The site on this universal stress protein from Pseudomonadota poses a mixed chemical problem. A binder must pair with the polar backbone of a strand, cover neighboring nonpolar side chains and accommodate nearby arginines and glutamates. All structures and binding effects here are computed predictions, and experiments might show otherwise.

Target sequence: MYKHILVPVDGSDLSTKSFREGVELAKAIGARVTAVSVVIASHAPRGAGTAMLGKHVLEDAAEEYLKGVAAIAREAGVAVETFYVVGDSPHEEIIAAAKARGCDLICMGSHGRSLLAGLFLGNEAASVITGCRIPVLIIR

Starting binder: SNEAFLDAFFAALEELDERIRAEEDTIEDGDRFATIFQDEDGDRYLVTAIPHKDNFILPVEKLN

Initially, the binder's third strand pairs through the backbone of F56 and L58 with target I138 and V136, while its first helix lies against target L121, A126, I129 and T130. Each trial alters the running best and is compared with it.

## Trial 1: F9L and E14V

In the binder helix, F9 contacts target L121, A126, I129 and T130, while E14 has no steady partner. With F9L and E14V in place, predicted binding falls, and neither is kept. The variant cannot be placed reliably. Leucine may cover the nonpolar patch less well than a ring, but its effect is not isolated.

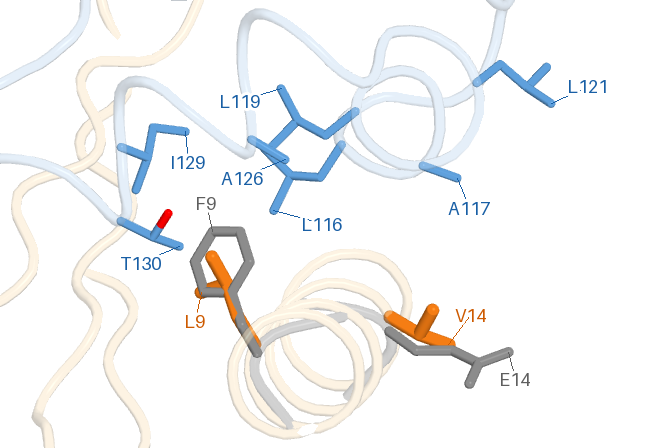
Binder F9L and E14V near target L121, A126, I129 and T130, with old side chains gray, new ones orange and target residues blue. These views use one predicted model apiece and draw its polar contacts as dashes; the discussion ignores those that don't recur across predictions.

## Trial 2: L13A and P59S

Binder helix residue L13 grazes target L121, and binder strand residue P59 makes no lasting contact. With L13A and P59S applied, binding is predicted to be greatly enhanced, and this becomes the running best. Binder A13 sits free, while S59 meets target P135, binder L58 reaches target I138, and binder E61 forms a salt bridge with target R133. Removing proline plausibly lets the strand settle, though the smaller alanine may also help.

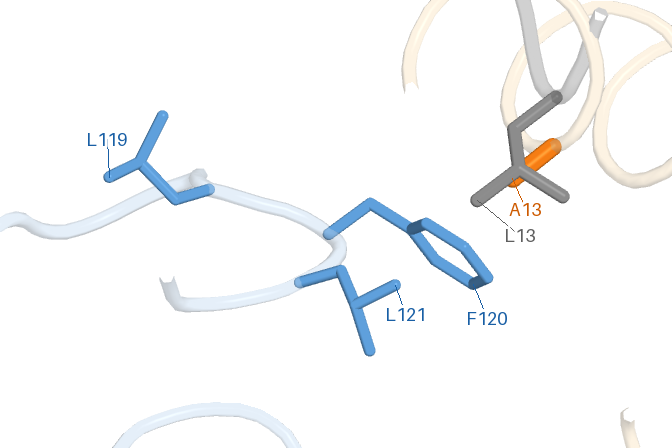
Binder L13A beside target L119, F120 and L121.

## Trial 3: F9L and L58I

Binder F9 covers the nonpolar patch, and binder L58 lies against target L121, I129 and I138. Checked in silico, F9L with L58I looks like a large downgrade and is dropped. Binder I58 keeps the strand pairing and trades target L121 for L116. Binder L9 only brushes target A126 and T130, and binder L6 loses target A126, suggesting a loosened helix.

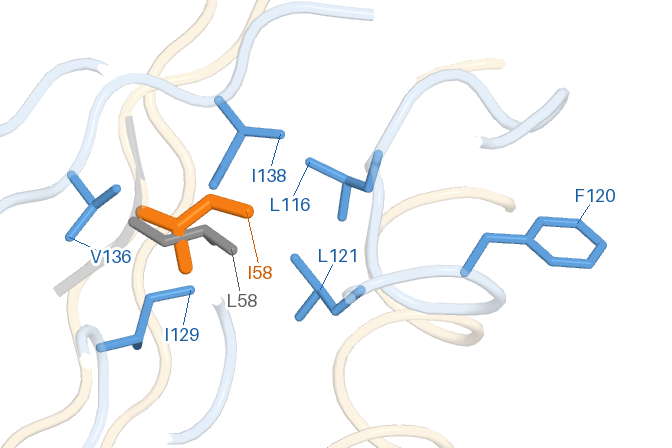
Binder L58I among target L116, L121, I129, V136 and I138.

## Trial 4: H52V and K53N

H52, on the binder's second strand, touches target L137, and binder loop residue K53 forms a salt bridge with target E24. With H52V and K53N in place, predicted binding stays about level, so the running best stands. Both contacts vanish, as does that of binder N55 with target I138, suggesting that they contribute little overall.

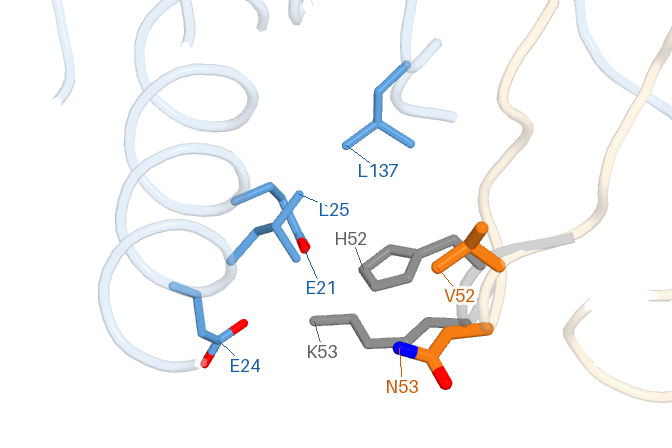
Binder H52V and K53N near target E21, E24, L25 and L137.

## Trial 5: L6R and H52E

Binder helix residue L6 rests on target A126, and binder H52 on target L137. With L6R and H52E applied, binding is expected to weaken, and both are discarded. Binder E52 retains its partner, but R6 only skims target N123 and A126. Binder F56 gains contact with target I138, while binder D54, N55 and E61 lose interactions. Arginine may suit the small nonpolar alanine poorly, though either new charge could be responsible.

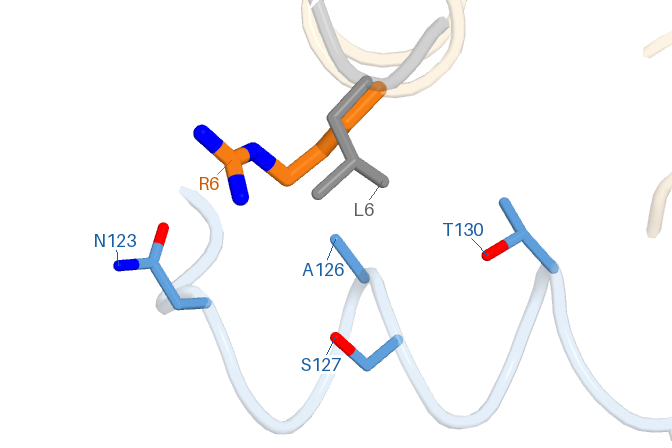
Binder L6R near target N123, A126, S127 and T130.

## Trial 6: A13L and L58E

Binder A13 has no regular partner, whereas L58 sits among target L121, I129 and I138. In silico, A13L with L58E looks like a major downgrade and is rejected. No dependable arrangement emerges. Burying a carboxylate among nonpolar side chains is probably costly, although restoring leucine at position 13 may contribute.

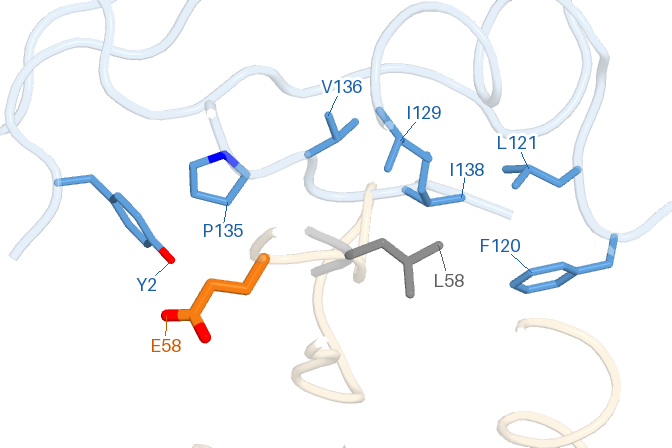
Binder L58E, overlaid on the earlier pose, with target L121, I129, V136 and I138.

## Trial 7: F56M and E61Y

On the binder strand, F56 pairs with the backbone of target I138, and binder E61 bridges to target R133. With F56M and E61Y in place, predicted binding falls sharply, and neither is retained. The variant's placement is uncertain, so contacts cannot explain the result, though tyrosine lacks the charge needed for the salt bridge.

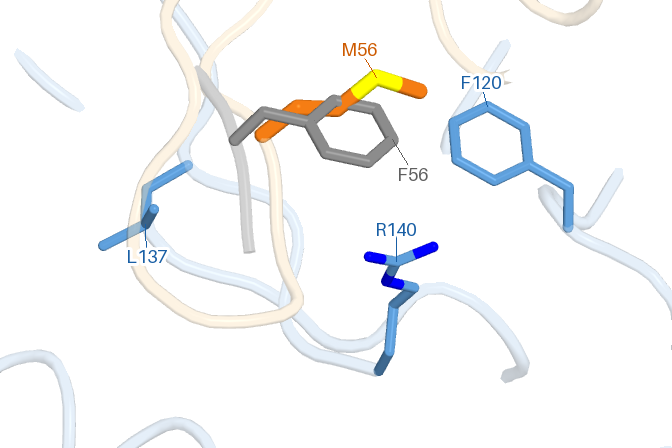
Binder F56M, overlaid on the earlier pose, with target F120, L137 and R140.

## Trial 8: R21M and S59D

Binder helix residue R21 has no stable contact, and binder S59 touches target P135. With R21M and S59D applied, modelled binding is reduced, leaving the running best unchanged. Binder M21 stays free, D59 forms a salt bridge with target R133, and binder E61 leans against that arginine. Binder L58 loses target I138, so the new charge pair may come at the expense of nonpolar packing.

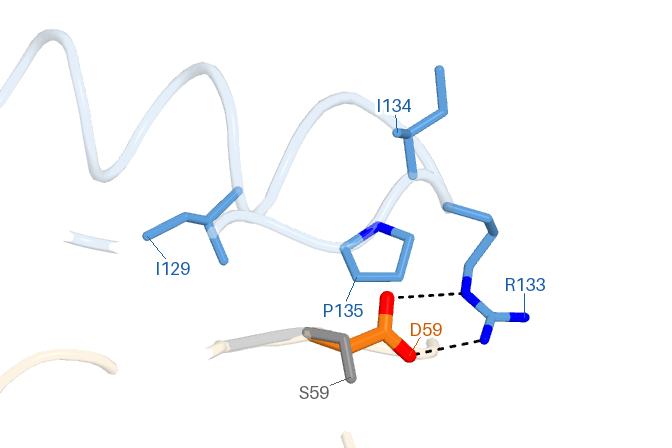
Binder S59D near target I129, R133, I134 and P135.

## Trial 9: F5Y and I57A

Binder helix residue F5 contacts target T130, and binder strand residue I57 contacts target Y2 and L137. Checked computationally, F5Y with I57A looks like a downgrade and is set aside. Binder Y5 keeps its partner, but A57 retains only target L137, and binder L58 loses target I138. Thinner packing along the strand is a likely cause.

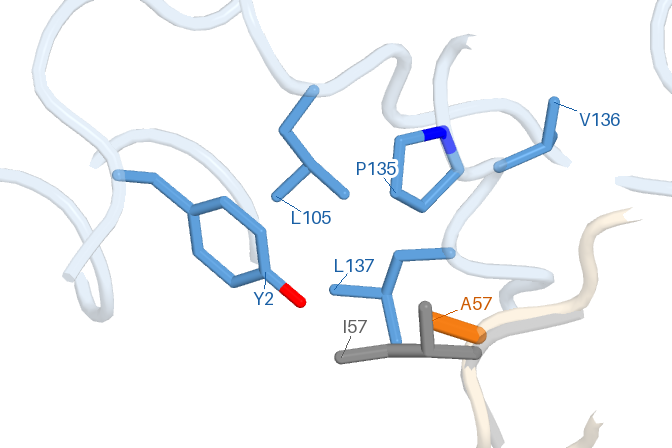
Binder I57A near target Y2, L105, P135 and L137.

## Trial 10: F9W and R21D

Binder F9 occupies the patch around target I129, while binder R21 remains unengaged. With F9W and R21D in place, predicted binding drops steeply, and both are dropped. The complex has no trustworthy geometry. Tryptophan may be too bulky, but aspartate also reverses a charge and tends to destabilize helices.

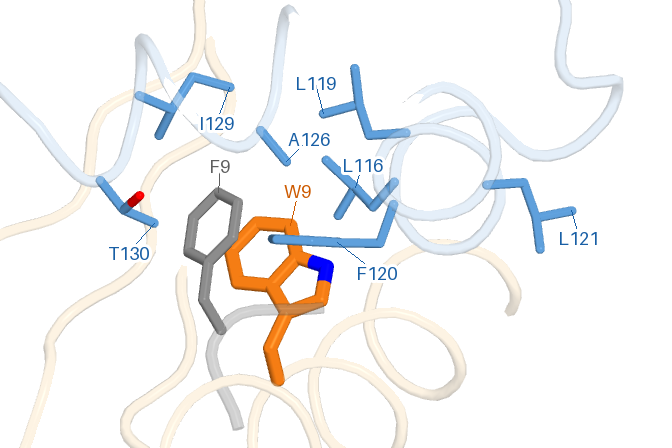
Binder F9W with target L121, A126, I129 and T130.

## Trial 11: D54G and L58I

Binder loop residue D54 hydrogen-bonds through its backbone to target R140, and binder L58 contacts target L121, I129 and I138. With D54G and L58I applied, predicted binding is enhanced, giving a new running best. Both positions keep their backbone bonds, but binder I58 packs only against target I129, and binder E61 loses its salt bridge. These contacts do not explain the gain. Glycine may ease the turn into the strand.

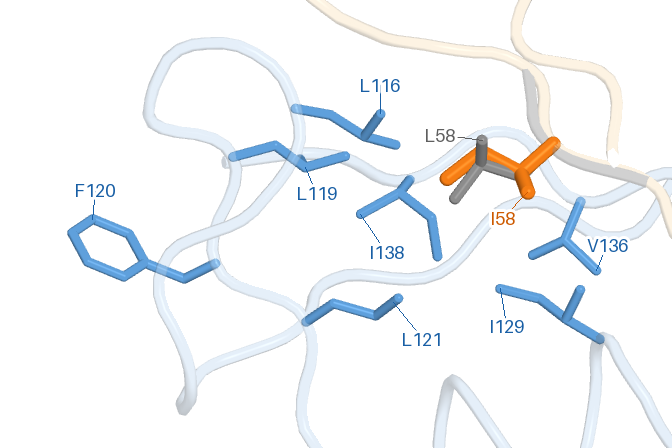
Binder L58I with target L121, I129, V136 and I138.

## Trial 12: L6F and F9L

Binder L6 touches target A126, and binder F9 spans target L121, A126, I129 and T130. In silico, L6F with F9L looks like a severe downgrade and is not kept. Binder F6 makes only glancing contacts, and L9 holds just target L121. F9L has now accompanied losses with different partner changes, which suggests that the ring matters.

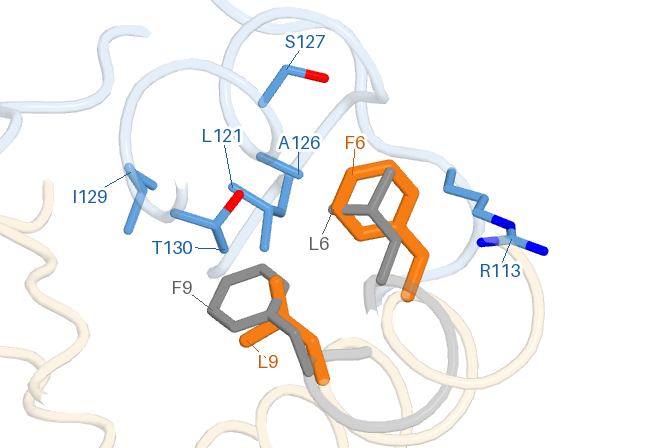
Binder F9L and L6F near target R113, L121, A126, I129 and T130.

## Trial 13: F10A and L16T

In the binder helix, F10 lies against target R113, L121 and A126, while binder L16 has no steady partner. With F10A and L16T in place, computed binding falls, and the running best stands. Binder A10 grazes target R113 and L115, binder T16 meets target L116, and binder N2 and F5 gain contacts. However, binder F9 loses target A126, I129 and T130, so a shifted helix may be the cost.

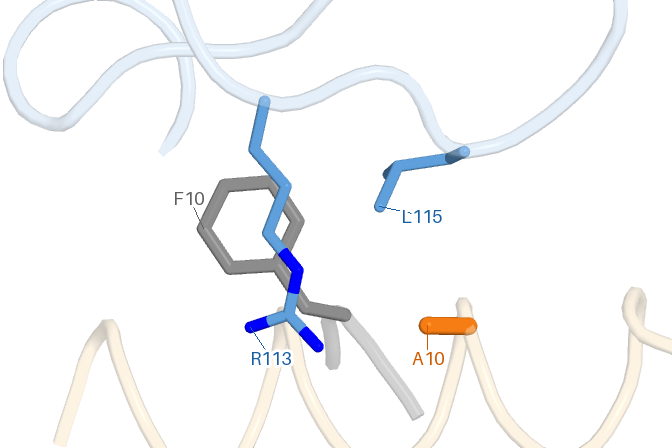
Binder F10A near target R113 and L115, with the old binder overlaid on the new pose.

## Trial 14: F9I and A13E

Binder F9 covers its usual patch, and A13 lightly brushes target L115. With F9I and A13E applied, binding is predicted to be greatly reduced, and neither is carried forward. Binder E13 contacts target L119, F120 and L121, hydrogen-bonding to the backbone of the latter two. Binder I9 keeps only target T130, and the new loop contacts apparently cannot compensate.

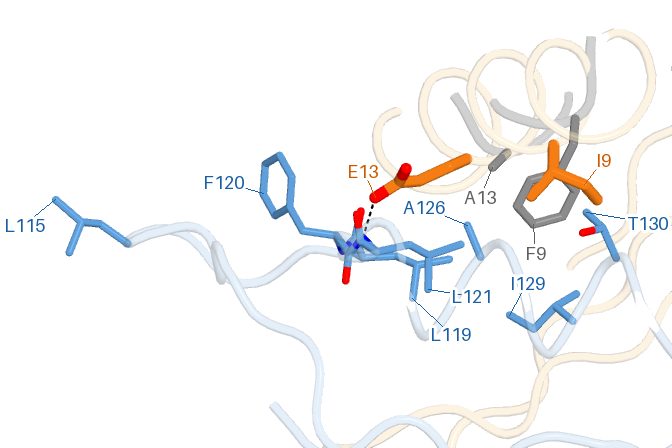
Binder F9I and A13E near target L119, F120, L121 and T130.

## Trial 15: F10S and F56L

Binder F10 contacts target R113, L121 and A126, while binder F56 touches target L119 and pairs with target I138. Checked in silico, F10S with F56L looks like an upgrade and becomes the running best. Binder S10 just reaches target A126, and binder L56 keeps the backbone pairing. Binder D17 gains a salt bridge with target R140, although binder R21 brings a like charge nearby. Smaller side chains may let the helix settle differently, but neither change can be credited alone.

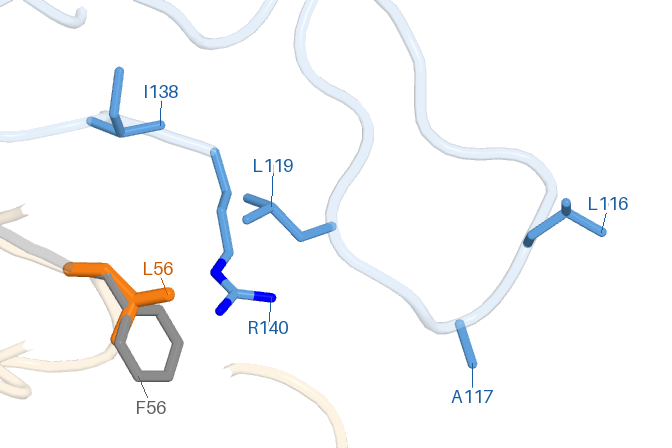
Binder F56L near target L116, A117, L119, I138 and R140.

## Trial 16: S10F and R21E

Binder S10 skims target A126, and binder R21 hydrogen-bonds to the backbone of target A117, close to target R140. With S10F and R21E in place, predicted binding falls, and both are discarded. Binder F10 contacts target L121, N123 and A126, and binder E21 forms a salt bridge with target R140. Losing the bond to target A117, and that from binder G54 to target R140, may outweigh these gains.

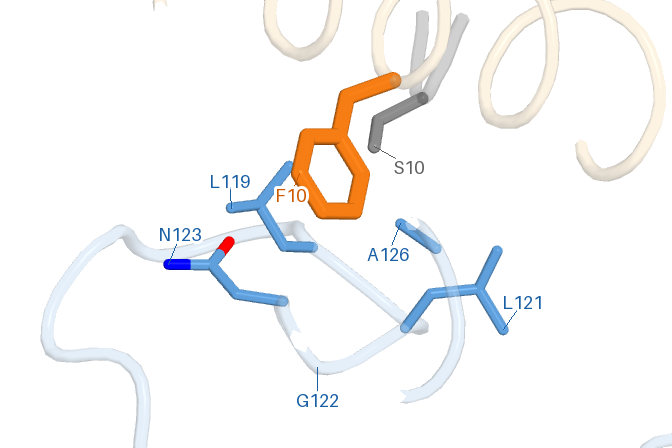
Binder S10F near target L121, G122, N123 and A126.

## The resulting design

The overall best comes from trial 15. It carries F10S, L13A, D54G, F56L, L58I and P59S, has a confidently modelled interface, and is predicted to bind far better than the starting binder.

Final binder: SNEAFLDAFSAAAEELDERIRAEEDTIEDGDRFATIFQDEDGDRYLVTAIPHKGNLIISVEKLN

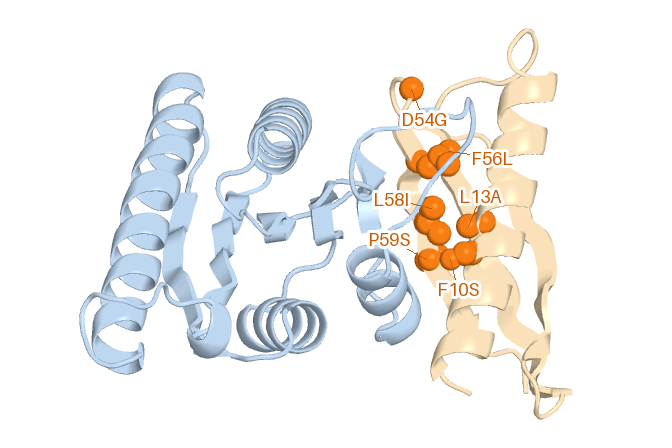
The whole final complex, with the target pale blue, the binder pale orange and side chains that differ from the start as orange spheres.

## What the predictions favor

Because changes came in pairs, preferences at single positions are inferred. In the binder helix, the predictions favor phenylalanine at position 9 against target L121, A126, I129 and T130, supported by binder F5 and L6. Serine at 10 and alanine at 13 suit the best design, in which binder D17 pairs with target R140 and binder R21 bonds to target A117.

In the binder strand, they favor backbone pairing from positions 56 and 58 to target I138 and V136, with glycine at 54 in the preceding loop. Binder positions 56 to 58 suit sizable nonpolar side chains, 59 suits serine beside target P135, and 61 suits glutamate facing target R133. Binder H52 and K53 appear replaceable.

The predictions argue against replacing binder F9, shrinking I57 or putting charge at binder positions 6, 58 or 59. They also disfavor gaining a salt bridge at the cost of existing packing or backbone hydrogen bonds.